The target is a cytosolic protein from Staphylococcus.

Target sequence: MFTTYKNINELENAYDEERKQLNDAFNQIDELRHQTRKKCEQMYDHFLYLKHKMNYSEDAMIRMTRIIESFDRETNQRIRHHEMKLEDYKDELRREYLKQSDRIEGDE

Starting minibinder sequence: MLKKLLKLAFEAVDDRFMELAKKDDDEDGIEKVLEASFKAADRAIDVFLRDIEERFKKRRRRR

All structures and outcomes described here are computed predictions rather than measurements, and real binding may differ.

## Candidate 1

Judged against the starting design, M18Q/F38Y/I52K has a looser predicted hold on the target. Binder Y38 keeps the phenylalanine's contacts with target M43, I67, I68 and F71, but brings a hydroxyl into this nonpolar patch. Binder K52 trades packing against target L86 for a hydrogen bond to Q28, which loses its bond to binder R55. Position 18 makes no steady contact. Either polar addition at the interface could be responsible, and the starting design remains the parent.

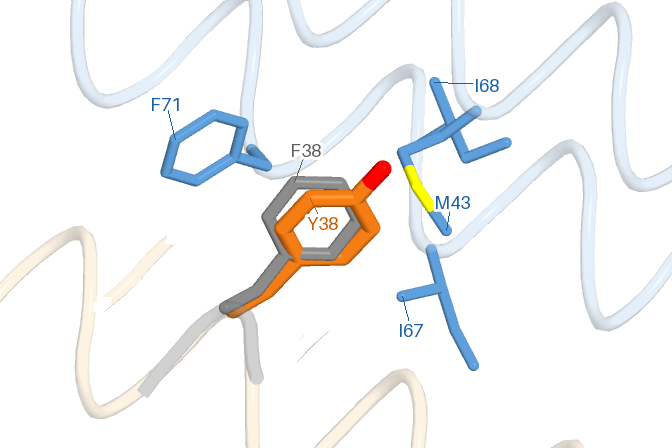
F38Y beside target M43, I67, I68 and F71, with the old side chain gray, the new one orange and target residues blue. Dashes in these pictures mark polar contacts in a single prediction; some don't hold up in repeat predictions, and the text doesn't count them.

## Candidate 2

Predicted binding of L34M/D42F is stronger than the parent's. In the binder's second helix, position 42 exchanges a salt bridge with target R78 for packing against F71, E74, T75 and R78. Binder position 34 shifts from target M64 and I67 to F47, and binder L49 gains target I29 and I79. Broader nonpolar packing may explain the gain, though neither substitution can be credited alone. This candidate becomes the parent.

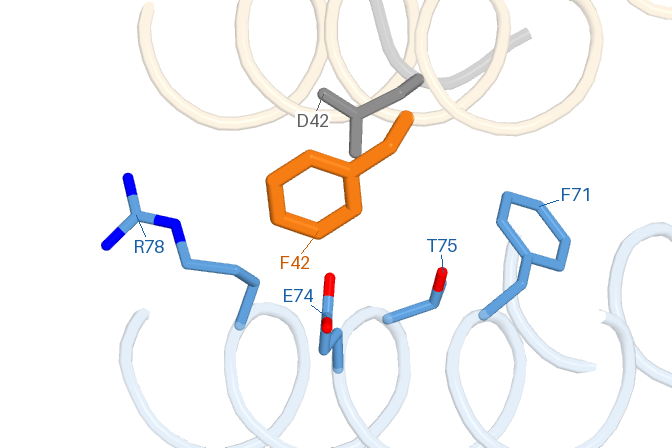
D42F with target F71, E74, T75 and R78.

## Candidate 3

F42W is predicted to weaken binding. Tryptophan retains target F71 and R78 but loses E74 and T75, suggesting that the larger ring fits this helical surface less well.

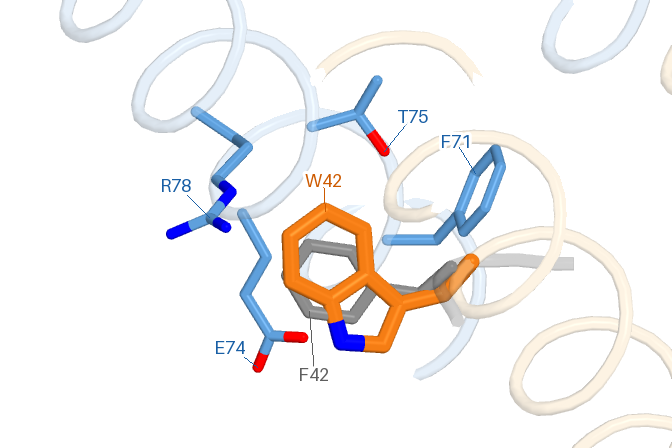
F42W with target F71, E74, T75 and R78.

## Candidate 4

Compared with the parent, L49A/R59H has a looser modelled hold. Binder L49 reaches target I29, L32, R78, I79 and H82, whereas alanine reaches only H82. Near the binder's C-terminus, H59 loses the arginine's salt bridge to target E18 and hydrogen bond to Q21. Both the lost packing and the lost polar links may contribute.

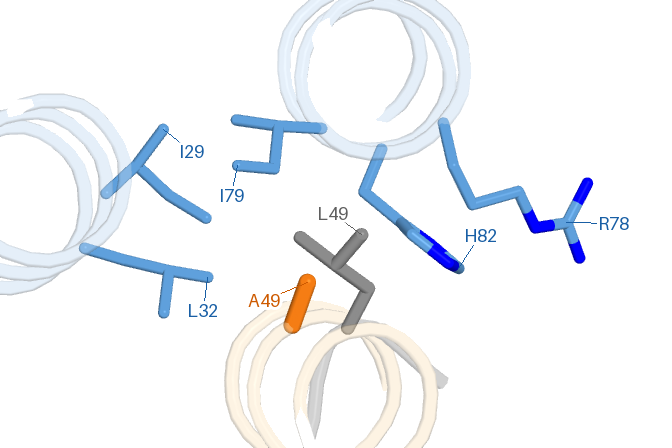
L49A with target I29, L32, R78, I79 and H82.

## Candidate 5

For F17N/L49T/F56V, computed binding is far weaker than the parent's. No reliable pose emerges, so the new contacts are unknown. In the parent, binder F17 covers target M43, H46, F47 and L50, binder L49 lies between the target's helices, and binder F56 meets target Q21, L22, A25, L86 and Y89. Shrinking them together probably removes too much hydrophobic surface.

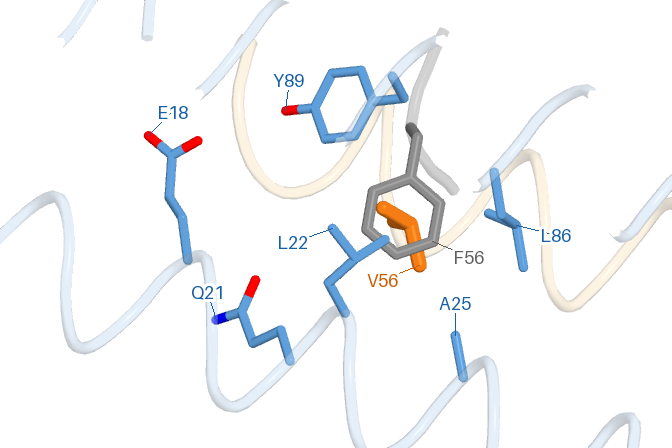
F56V with target Q21, L22, A25, L86 and Y89.

## Candidate 6

E31K/R60V is expected to weaken binding. Binder E31 forms a salt bridge with target R63, while lysine only grazes target M64 and I67. Binder V60 keeps target Y89 and adds F2, but cannot replace the arginine's salt bridge to E92. The loss of complementary charges is a plausible cause.

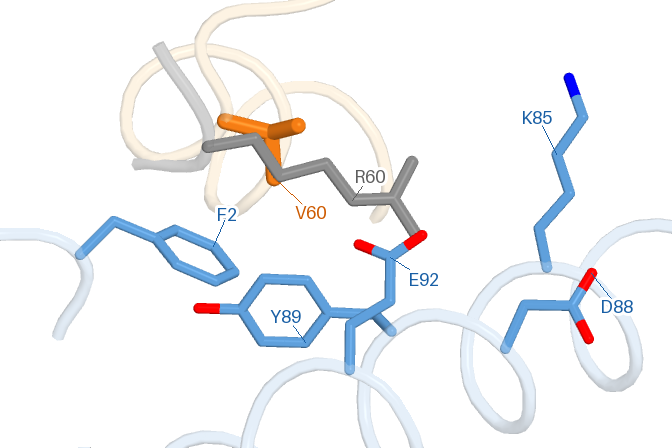
R60V with target F2, Y89 and E92.

## Candidate 7

The predicted hold of F42Q is neither firmer nor looser than the parent's. Glutamine loses target E74 and R78, still lies against F71 and T75, and adds a hydrogen bond to T75 that may offset the reduced packing. An aromatic ring appears dispensable here, although the parent keeps F42.

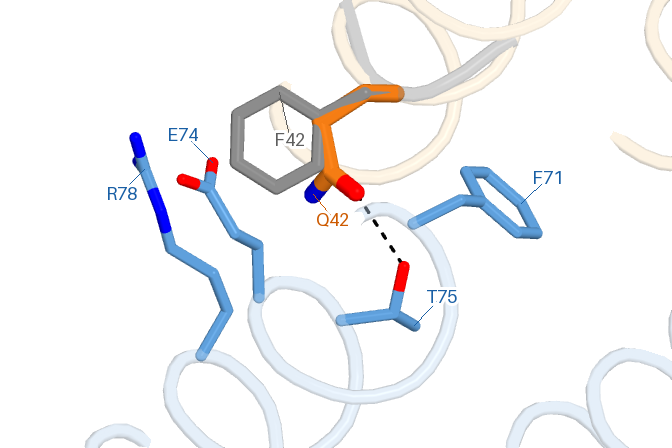
F42Q with target F71, E74, T75 and R78.

## Candidate 8

Modelled binding of D24F/F42I/F56R is weaker than the parent's. In the binder's loop, F24 only brushes target M54, while binder I42 keeps the phenylalanine's partners except target T75. Binder R56 retains only target Y89, losing Q21, L22, A25 and L86. Placing a charge in this largely nonpolar site is a likely cost, though it is not tested alone.

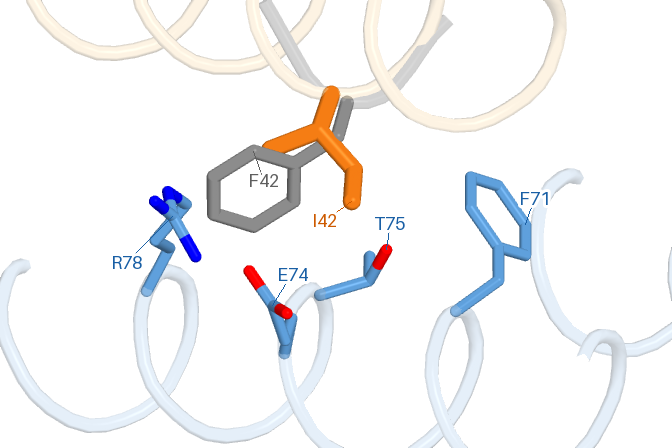
F42I with target F71, E74, T75 and R78.

## Candidate 9

F17V/D24F is predicted to leave binding about the same. In the binder's first helix, V17 keeps target F47 but loses M43, H46 and L50. Neighbouring binder M18 picks up H46 and L50, perhaps compensating, while binder F24 only skims target M54 and Y56. Neither substitution is kept.

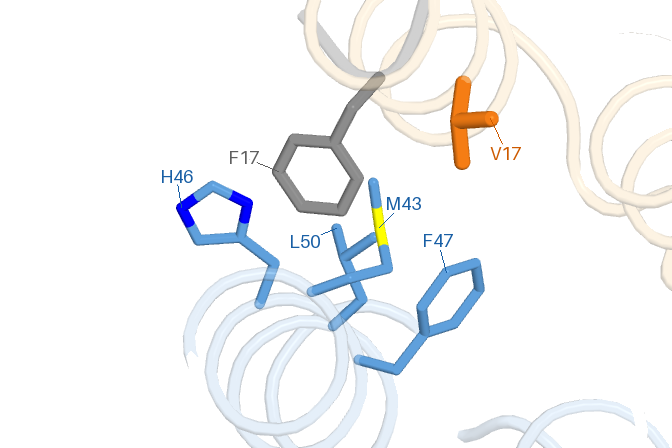
F17V with target M43, H46, F47 and L50.

## Candidate 10

Against the parent, L20S has a firmer computed hold. Neither side chain at this first-helix position makes steady contact with the target. Elsewhere, binder A21 gains target L50 and binder E31 gains target I67, so the effect may be indirect, through a small adjustment in how the helices sit. S20 joins the parent.

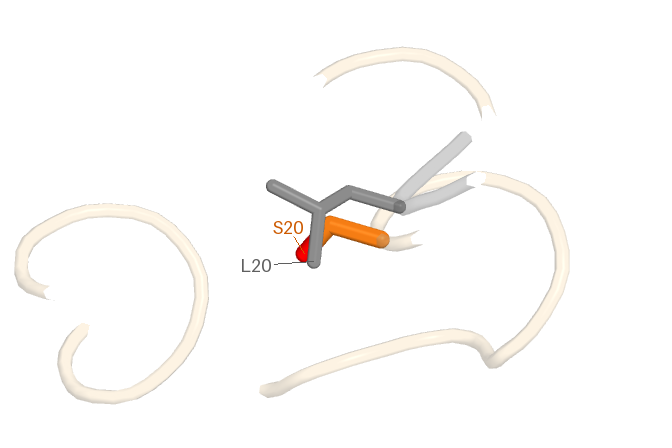
L20S, with no target residue near enough to draw.

## Candidate 11

For D24Q/D26F, predicted binding is weaker than the parent's. In the binder's loop, Q24 preserves contact with target M54, and F26 settles against target Y56 and A60. However, binder D25 loses its backbone hydrogen bond to target Y56, and binder D28 loses its salt bridge to target R63. The added packing seems not to repay these polar losses.

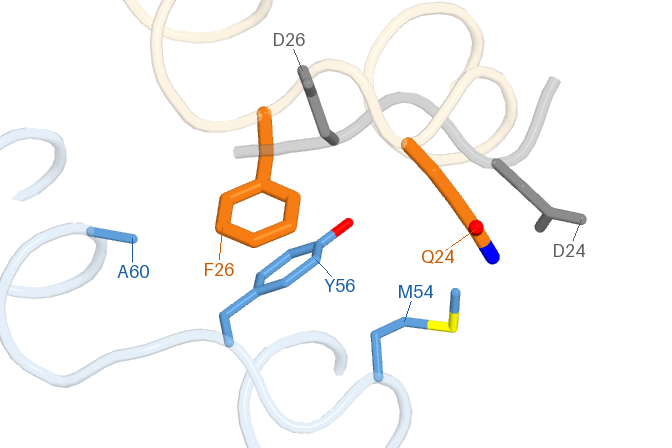
D24Q/D26F with target M54, Y56 and A60.

## Candidate 12

E27F/R59K is expected to leave binding essentially unchanged. Binder F27 gives up a hydrogen bond to target S57 and a salt bridge to target R63, but gains packing against target F47, R63 and M64, apparently an even exchange. Binder K59 preserves the links to target E18 and Q21, though not a backbone hydrogen bond to M1. The parent is retained.

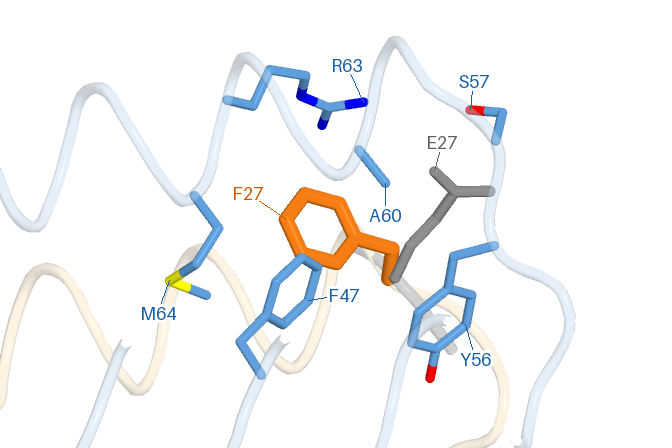
E27F with target F47, Y56, S57, A60, R63 and M64.

## Candidate 13

The modelled hold of D46E/D51E is firmer than the parent's. Both substitutions lengthen an acidic side chain in the second helix. Binder position 46 keeps its salt bridge to target R78, position 51 still has no steady partner, and binder I52 gains target A25. Glutamate may reach R78 more comfortably, but the contacts do not clearly explain the gain. Both substitutions are carried forward.

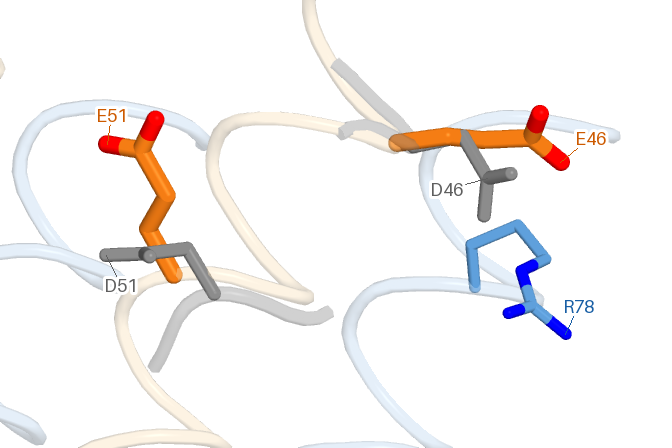
D46E/D51E with target R78.

## Candidate 14

Computed binding of F42E/E53Y is on par with the parent's. Binder E42 contacts only target F71, while binder Y53 rests against target K85 without the former salt bridge or the contact with H82. The contacts do not explain why these losses are tolerated. The parent stays as it is.

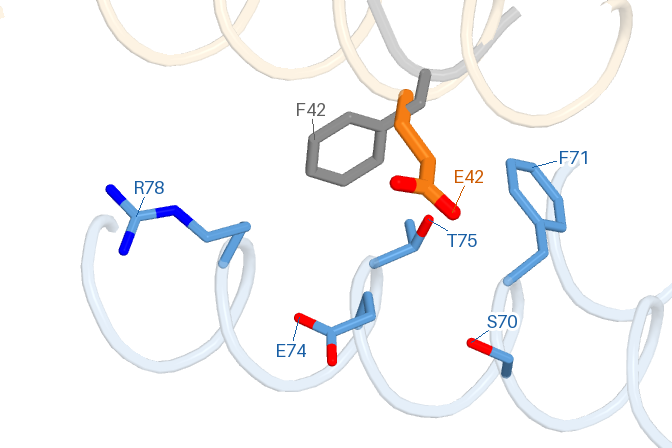
F42E with target F71, E74, T75 and R78.

## Candidate 15

L49I is predicted to weaken binding. Isoleucine keeps target L32, R78 and H82 but no longer reaches I29. Since the two side chains are isomers, shape is the likely issue: branching nearer the backbone seems to suit this groove less well.

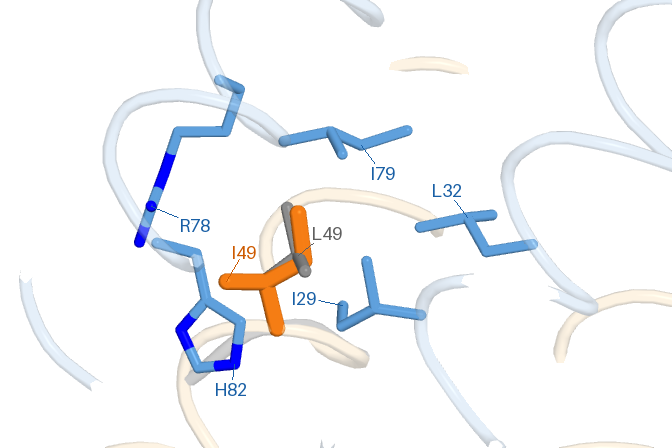
L49I with target I29, L32, R78, I79 and H82.

## Candidate 16

Relative to the parent, L49M/R63K has a far looser predicted hold. Binder M49 gains target I79 but loses R78, and binder I45 loses target F71. The binder's terminal residue 63 makes no steady contact in either form. Suspicion therefore falls on the longer, unbranched methionine disturbing nearby packing, although its effect is not isolated.

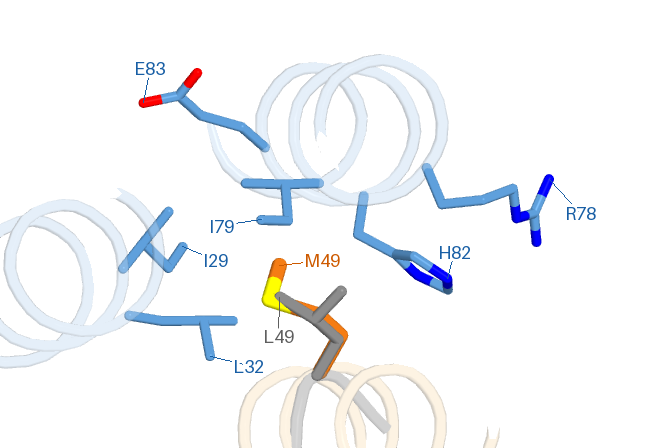
L49M with target I29, L32, R78, I79 and H82.

## Candidate 17

With E27D, modelled binding is weaker than the parent's. Aspartate maintains the hydrogen bonds to target S57 but loses the salt bridge to target R63. The binder's loop also loses packing against target M54 and its backbone hydrogen bond to Y56. The shorter acid probably cannot span the same partners as glutamate.

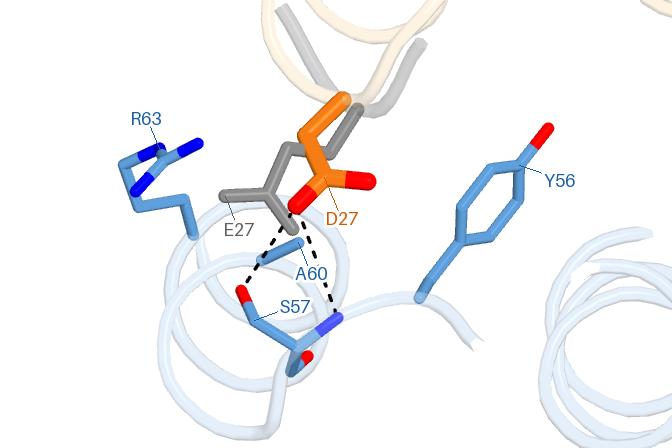
E27D with target Y56, S57, A60 and R63.

## Candidate 18

D24G/E54R/R61A is predicted to strengthen binding. Binder G24 has only glancing contact with target M54, and binder positions 54 and 61 have no steady partners before or after. Binder I52 gains target I29, while some packing against target T36, M43 and L50 is lost. These contacts leave the gain unexplained, though loop flexibility or redistributed charge might contribute. All three substitutions are kept.

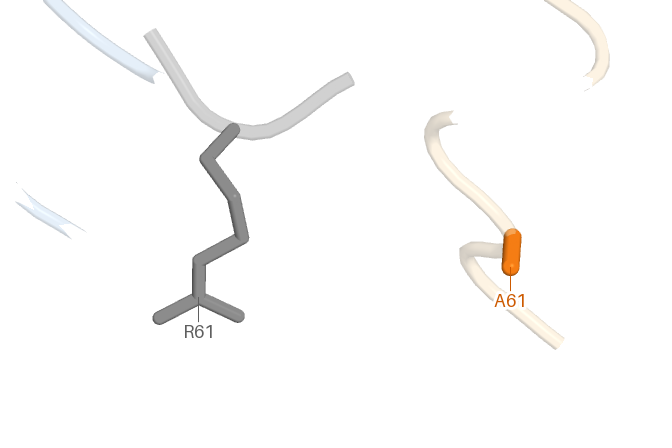
R61A, with the old binder laid onto the new pose and no target residue near enough to draw.

## The final design

Candidate 18 is the best design overall, with predicted binding far stronger than that of the starting design. It carries L20S/D24G/L34M/D42F/D46E/D51E/E54R/R61A.

Final sequence: MLKKLLKLAFEAVDDRFMESAKKGDDEDGIEKVMEASFKAAFRAIEVFLREIERRFKKRRARR

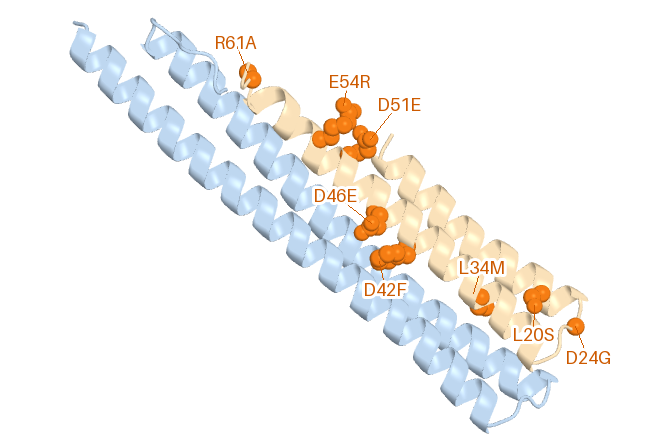
The final complex, with the target pale blue, the binder pale orange and side chains that differ from the start as orange spheres.

## What this target wants

The predictions favor a hydrophobic stripe along the binder's second helix, formed by M34, F38, F42, I45, L49, I52 and F56. Leucine at 49, between target I29, L32 and H82, is the clearest preference: every candidate replacing it fares worse, though only isoleucine is tested alone. Combined substitutions suggest keeping F38, I52 and F56 nonpolar. Position 42 is more permissive, accepting glutamine as readily as phenylalanine. In the first helix, F17 covers the patch around target F47, although valine is tolerated alongside D24F.

Around this stripe, the predictions favor complementary charges: binder glutamates at 27 and 31 facing target R63, glutamate at 46 facing target R78, and basic residues at 59 and 60 facing target E18 and E92. Most of this evidence comes from combined substitutions, and phenylalanine packing appears able to stand in at 27. Away from direct contact, serine is preferred to leucine at binder position 20.

The changes to avoid, by these predictions, are reshaping binder L49, shortening E27 to aspartate, enlarging F42 to tryptophan, shrinking several hydrophobic side chains at once, and adding loop bulk at the expense of the polar links to target Y56 and R63.